# Substitutions in a minibinder against a MoaD/ThiS family protein

The target is a MoaD/ThiS family protein from Chloroflexota.

Target sequence: MIEITLKFTGEMWARVGIYQTAFEFEGATLGDLLQTIFARYNVRDLVLDANDQFIFRSGVLVNGRSAKYLGGLAAPIHDGAEVILMRPSIGAM

Starting binder sequence: SLEKMLKSYIKQMKELLKELDLSDKVKDLVRRVIAMGNPYVSQSVLTIMKIAYRWKKKGDKKKYKESVDFLAEFAEDAIAEYEASQ

Co-folded model of the target and the binder:
């Protein structure tokens, strides 16, 4: 069981209604974490397309770095990490 | 209120424009985000600018460059989406 600090910015924050939460998941990678996040928060359509690819050039930051530089869905997530979900949309989602 | 929060985000982005080492292109992207007046986009861009500032202060040139590249990409995508909605 890994515990992280999960943050929602921009459109994610608007949809979820909370800015930050401690969050626990089973697994080791960003892909594992996202599965658990999507089970609890209705934000999958803001992060991944129908083919499980990031919709934007990585709207996910891990410890202040874009997941794109860390292996995308395979990016390792360690206990105590800071994970930020964001989307640059200004329209309705 | 979102209006108060937006004003705060804009003030902070303007200060960080002075503190970060950004190309004229990236500065223009940030100024365009400011002009959009959208609190959610502004909060996201500000968050990225704060991350870039943190790497700059630590002297981590590689991670600073990554953050600036991400800032530009995020701002470009936000502006493109705004313009498509006009």
């Amino acid at each position: 069981m890994i515990e992280i600090t999960l943050k929602f910015t921009g459109e994610m924050w608007a949809r979820v209604g909370i800015y930050q939460t401690a969050f626990e998941f089973e697994g080791a990678t960003l892909g594992d974490l996202l599965q658990t996040i999507f089970a609890r928060y209705n934000v999958r359509d803001l992060v991944l397309d129908a083919n499980d690819q990031f919709i934007f050039r990585s709207g996910v930051l891990v410890n202040g770095r874009s997941a794109k530089y860390l292996g995308g869905l395979a990016a390792p997530i360690h206990d105590g990490a800071e994970v930020i979900l964001m989307r640059p949309s200004i329209g309705a989602m | 209120s979102l209006e108060k929060m937006l004003k705060s985000y804009i003030k902070q982005m303007k200060e960080l424009l002075k503190e970060l080492d950004l190309s004229d292109k990236v500065k223009d992207l940030v100024r365009r985000v400011i002009a959009m007046g959208n609190p959610y986009v502004s909060q996201s861009v500000l968050t990225i600018m704060k991350i870039a500032y943190r790497w700059k202060k630590k002297g981590d040139k590689k991670k600073y460059k990554e953050s600036v590249d991400f800032l530009a990409e995020f701002a470009e995508d936000a502006i493109a989406e705004y313009e498509a909605s006009q």

All structures and outcomes described here are computed predictions, and no binding has been measured.

## 1. Positions 43, 66 and 78

The first mutant changes Q to M at position 43, E to P at position 66 and A to V at position 78, and underperforms the starting binder in silico. Methionine loses a hydrogen bond to the backbone of target G10. Proline gives up a salt bridge with target R65 and may distort helix 4. Either loss could contribute, while valine still touches target P88.

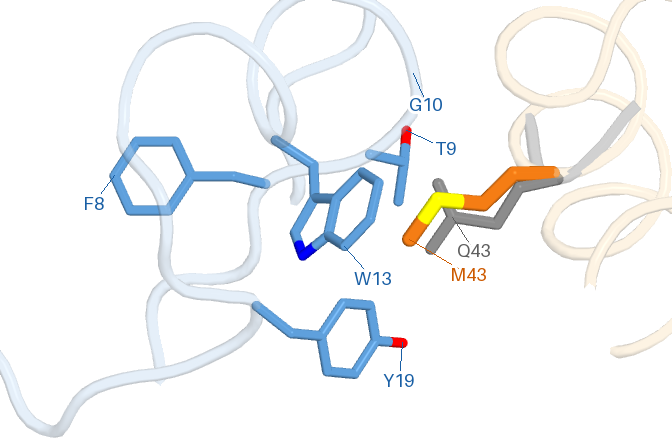
Q to M at position 43 near target T9, G10, W13 and Y19, with the old side chain gray, the new one orange and target residues blue. Throughout, dashed lines are the polar contacts of just the one model drawn; the description keeps to bonds found in a majority of the models.

## 2. Positions 41 and 85

Changing V to W at position 41 and S to W at position 85 leaves the modelled interaction about level. Binder position 41 loses its packing against target I90, which position 85 still only grazes, so that packing may be dispensable.

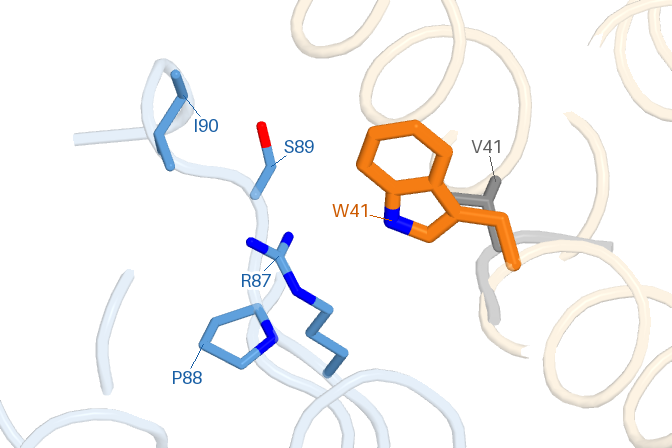
V to W at position 41, with target R87 through I90.

## 3. Positions 48 and 73

With I to Y at position 48 and E to N at position 73, the modelled interaction gets weaker. Tyrosine reaches target L61 as well as M86, but binder F70 loses contact with that methionine. Asparagine, being neutral, cannot keep the salt bridge with target K68. Crowding and lost charge pairing are both plausible causes.

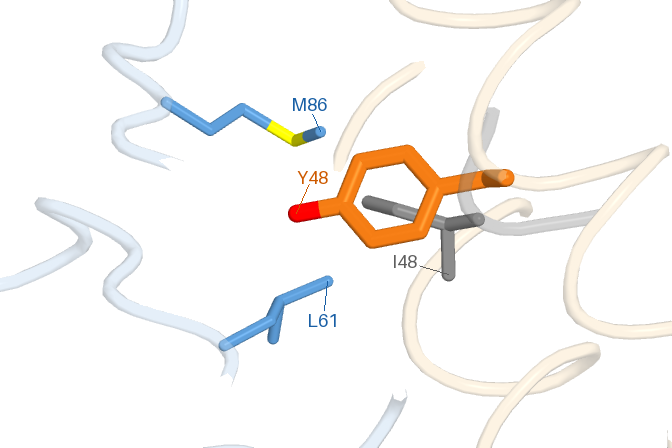
I to Y at position 48, with target L61 and M86.

## 4. Position 15

Substituting E to K at position 15 makes little difference in silico. Neither side chain holds a contact with the target, which probably explains why this helix 1 site tolerates charge reversal.

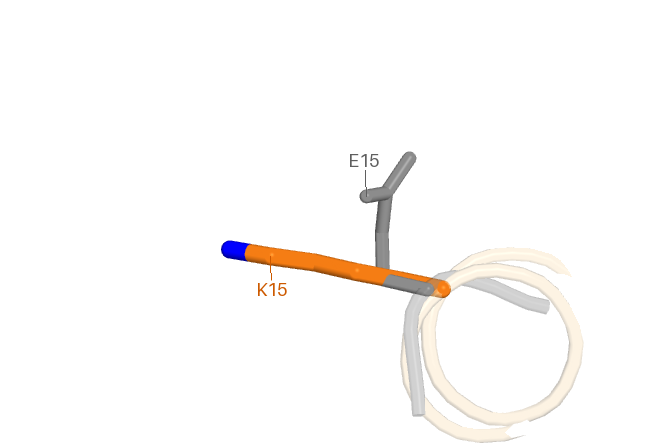
E to K at position 15, with no target residue close enough to draw.

## 5. Positions 38, 70 and 76

A mutant combining N to V at position 38, F to G at position 70 and E to W at position 76 underperforms in silico. Glycine removes a ring that lies against target S58, L61, S66 and M86, and binder Y40, S44 and T47 also lose contacts. The missing ring is the likeliest cause, since the other two sites are peripheral.

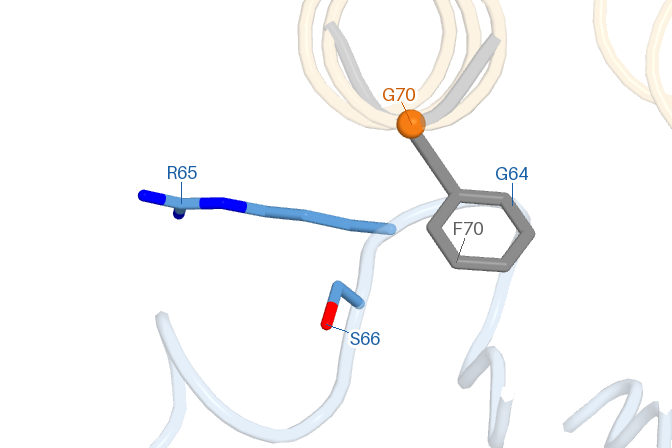
F to G at position 70 near target G64, R65 and S66, with the old binder laid onto the new pose.

## 6. Position 81

The substitution of E to T at position 81 performs on a par with the starting binder in silico. Threonine exchanges packing against target S89 for contact with target I90 and a hydrogen bond to target R57, apparently an even trade.

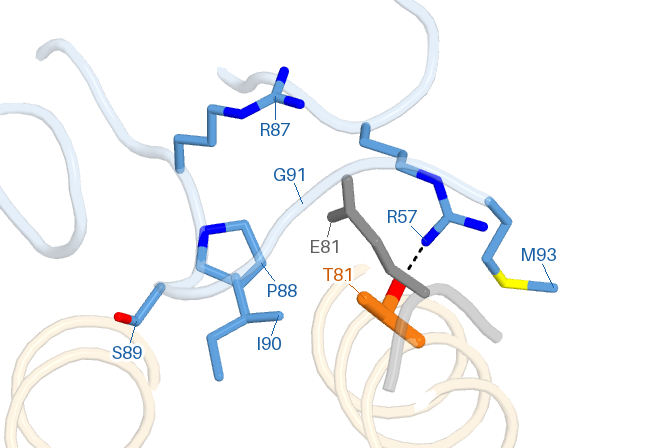
E to T at position 81, with target R57, S89 and I90.

## 7. Positions 44, 74 and 85

After S to D at position 44, F to Y at position 74 and S to N at position 85, the modelled interaction gets stronger, and this mutant becomes the current lead. Aspartate keeps the hydrogen bonds to target T9 and the G10 backbone while adding packing against target T9 and M86. Tyrosine sits more loosely than phenylalanine, and asparagine makes no lasting contact. Aspartate is thus a plausible source of the gain, although it is never tested alone.

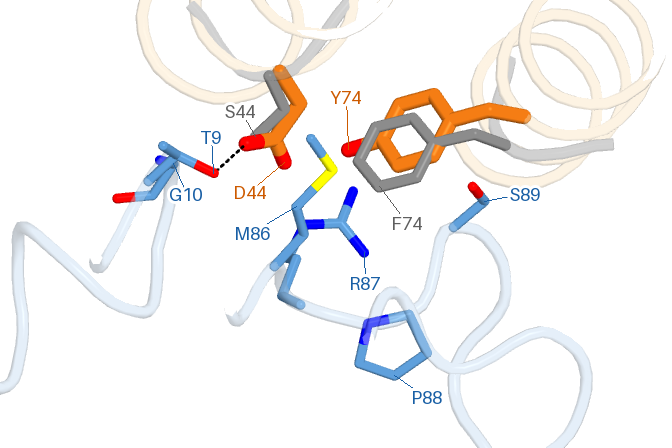
S to D at position 44 and F to Y at position 74, with target T9, G10 and M86 through S89.

## 8. Positions 66 and 67

Pairing E to D at position 66 with S to P at position 67 makes the modelled interaction far weaker. Aspartate retains the contacts with target R65 and Y69, so these explain little. Proline lacks the backbone hydrogen bond donor that a helix needs and may disrupt helix 4.

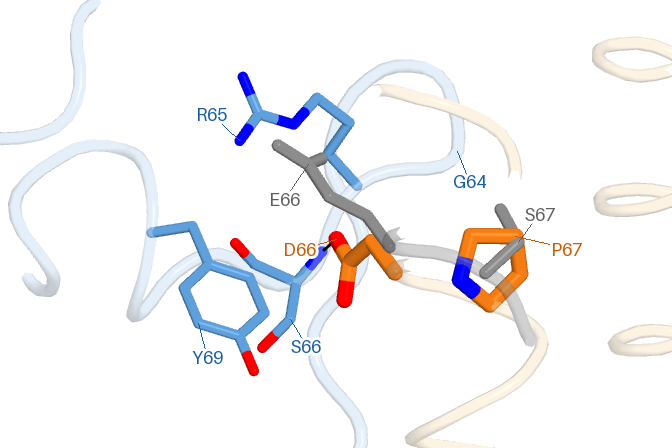
E to D at position 66 and S to P at position 67, with target G64, R65, S66 and Y69.

## 9. Position 72

The mutant with A to R at position 72 outperforms the current lead in silico and replaces it. Neither residue steadily touches the target, but binder W55 gains a hydrogen bond to the backbone of target G64, and binder Y74 settles against target M86 and P88. The benefit seems indirect, perhaps a shift in how the helices sit.

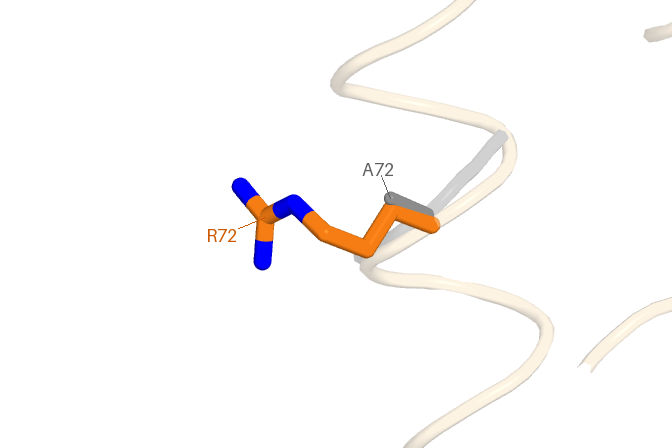
A to R at position 72, with no target residue within drawing range.

## 10. Position 77

Changing D to Q at position 77 has no clear effect in silico. The salt bridge with target R57 gives way to packing against target F56, suggesting that this charge pair is replaceable.

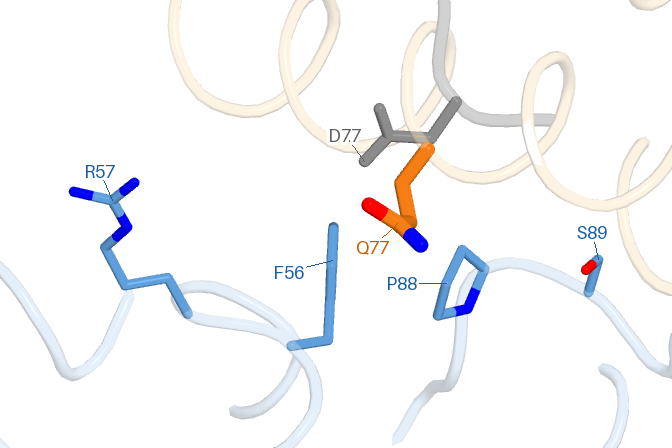
D to Q at position 77, with target F56, R57, P88 and S89.

## 11. Positions 66 and 70

With E to M at position 66 and F to Y at position 70, the binder underperforms by a wide margin in silico. Methionine still touches target Y69 but cannot form the salt bridge with target R65. Tyrosine keeps target L61 and loses target M86, possibly because its hydroxyl suits this nonpolar patch poorly.

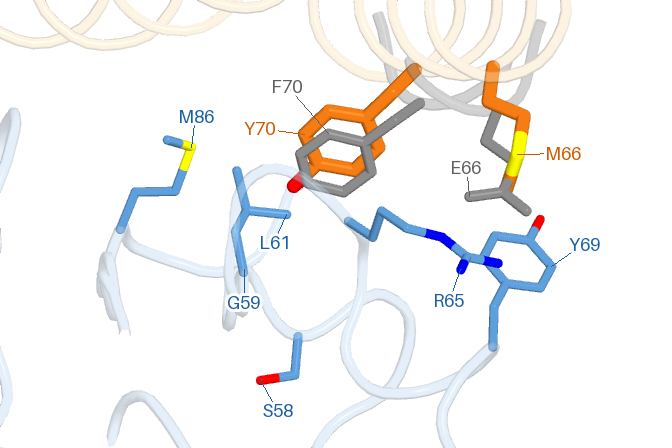
F to Y at position 70 and E to M at position 66, with target L61, R65, Y69 and M86.

## 12. Position 48

Substituting I to D at position 48 leaves the modelled interaction much weaker. Both side chains lie against target M86, so the likely penalty is chemical: a carboxylate must shed water to sit beside a nonpolar side chain that offers no countercharge.

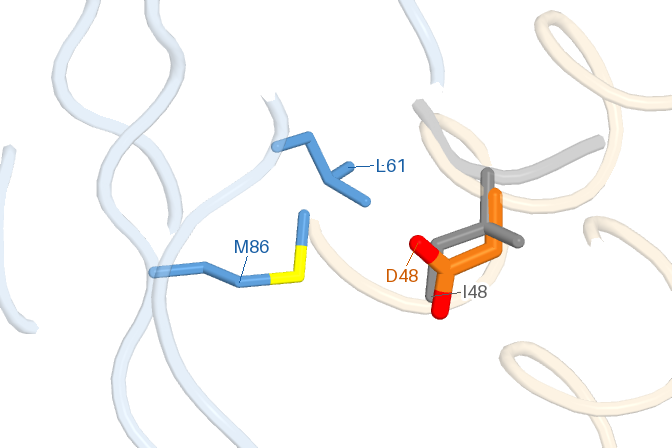
I to D at position 48, with target L61 and M86.

## 13. Positions 2, 66 and 73

This mutant carries L to F at position 2, E to M at position 66 and E to D at position 73, and greatly underperforms in silico. Its placement on the target is too uncertain to read new contacts. The replaced glutamates pair with target R65 and K68 in the current lead, and disturbing both may be responsible.

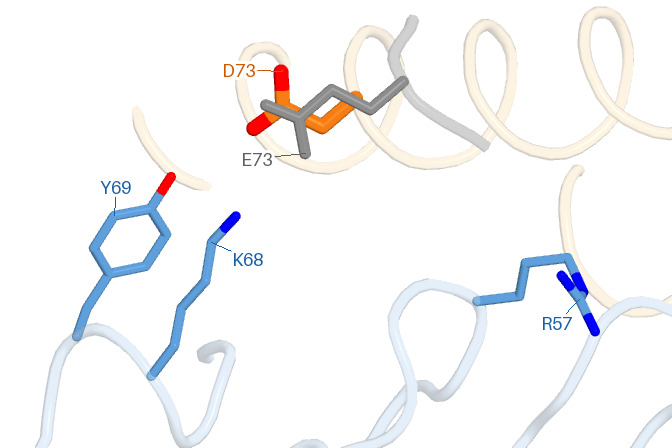
E to D at position 73, with target R57, K68 and Y69.

## 14. Positions 54, 66 and 73

Together, R to I at position 54, E to D at position 66 and E to W at position 73 make the modelled interaction far weaker. Again, no reliable bound arrangement emerges. Isoleucine and tryptophan cannot maintain the salt bridges with target E82 and K68, respectively, which offers a tentative explanation.

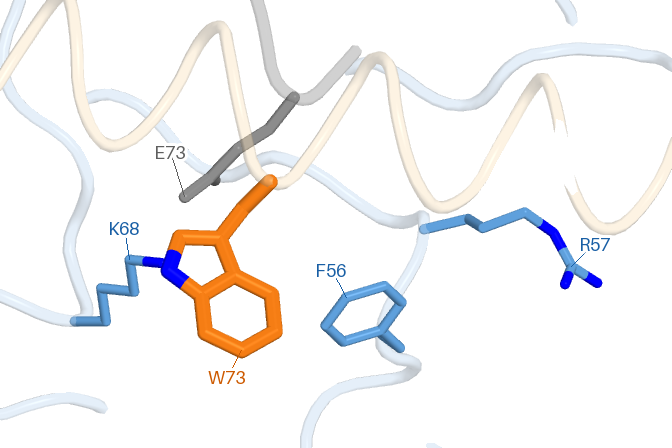
E to W at position 73, with target F56, R57 and K68.

## 15. Positions 2, 73 and 78

The combination of L to F at position 2, E to Y at position 73 and A to I at position 78 underperforms heavily in silico. The new side chains meet target W13, F56 and P88, respectively. This added packing apparently fails to offset losing the salt bridge with target K68 and the contact between binder F70 and target M86.

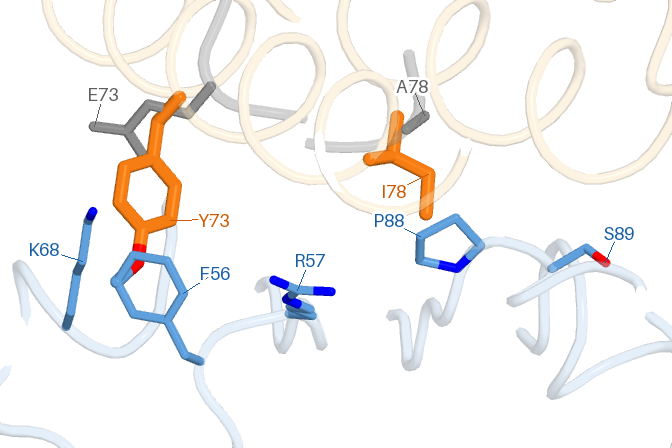
E to Y at position 73 and A to I at position 78, with target F56, R57, K68 and P88.

## 16. Positions 12 and 67

With Q to K at position 12 and S to M at position 67, the modelled interaction gets stronger, and both substitutions enter the current lead. Where serine only brushes target G64, the longer methionine rests against target R65, and binder F70 gains contact with target S66. Position 12 stays off the interface, making methionine the likelier, though unproven, contributor.

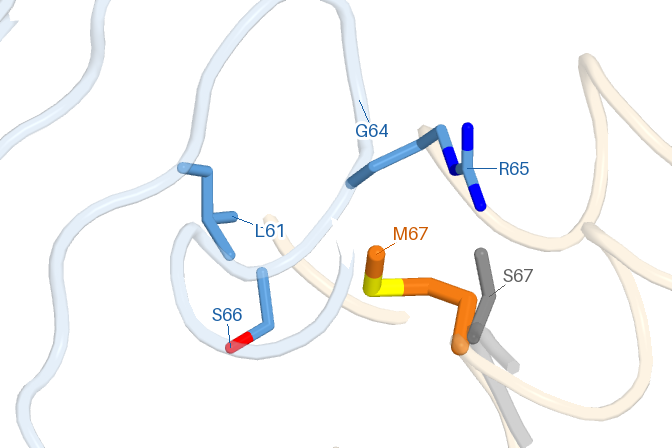
S to M at position 67, with target L61, G64, R65 and S66.

## 17. Position 81

A mutant with E to N at position 81 underperforms the current lead in silico. The glutamate by now forms a salt bridge with target R87, whereas asparagine merely skims target I90. The starting binder lacks this bridge, which may be why it tolerates threonine here.

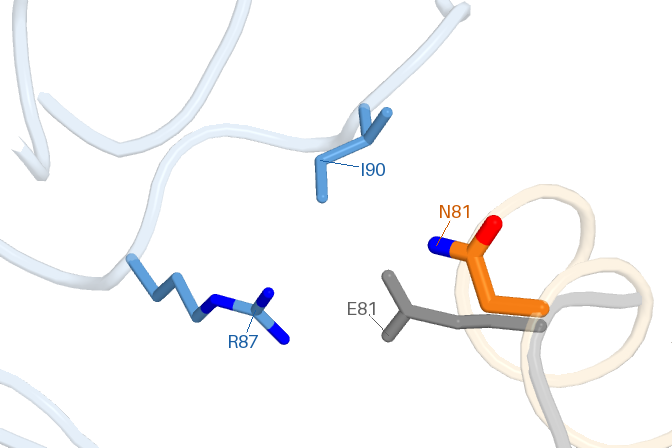
E to N at position 81, with target R87 and I90.

## 18. Positions 2, 70 and 81

Changing L to I at position 2, F to Y at position 70 and E to K at position 81 weakens the modelled interaction. Isoleucine loses contact with target W13, and tyrosine with target S66. Lysine replaces the salt bridge to target R87 with a probable repulsion. Any of the three could contribute.

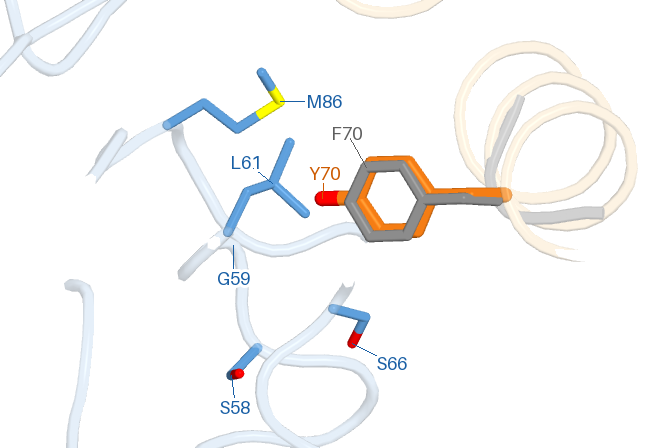
F to Y at position 70, with target L61, S66 and M86.

## 19. Positions 2 and 77

After L to E at position 2 and D to E at position 77, the modelled interaction gets much weaker. Position 2 gives up its hydrophobic contact with target W13. At position 77, the longer acid loses the salt bridge with target R57 and packing against target S89 and I90. Since glutamine is tolerated there in an earlier lead, the lost bridge alone is an unlikely explanation.

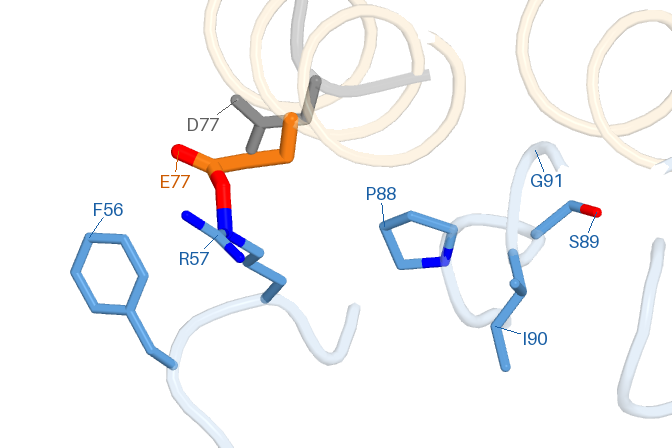
D to E at position 77, with target F56, R57, S89 and I90.

## The final design and what the predictions favor

The best design is mutant 16, which far outperforms the starting binder in silico. It has acquired K12, D44, M67, R72, Y74 and N85.

Final binder sequence: SLEKMLKSYIKKMKELLKELDLSDKVKDLVRRVIAMGNPYVSQDVLTIMKIAYRWKKKGDKKKYKEMVDFLREYAEDAIAEYEANQ

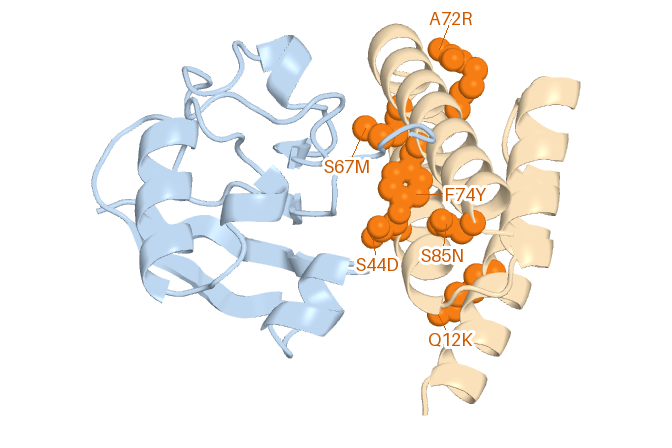
The final complex, with the target pale blue, the binder pale orange and side chains that differ from the start as orange spheres.

The predictions favor an interface built mainly from helices 3 and 4 around a nonpolar center, with binder I48 against target M86 and binder F70 against target L61 and M86. Around it, they favor glutamates at binder positions 66, 73 and 81, paired with target R65, K68 and R87, respectively. Of these five positions, only 48 and 81 are tested alone.

The favored design also places a short hydrogen bonding side chain, D44, at target T9 and G10, and a long nonpolar one, M67, along target R65. Binder R54 pairs with target E82, binder L2, M5 and Y40 cover target W13, and binder R72 appears to help indirectly. The predictions argue against a carboxylate at position 48, glycine or tyrosine at position 70, proline within helix 4, and exchanging the paired glutamates for neutral or positive side chains, even when the replacement adds packing.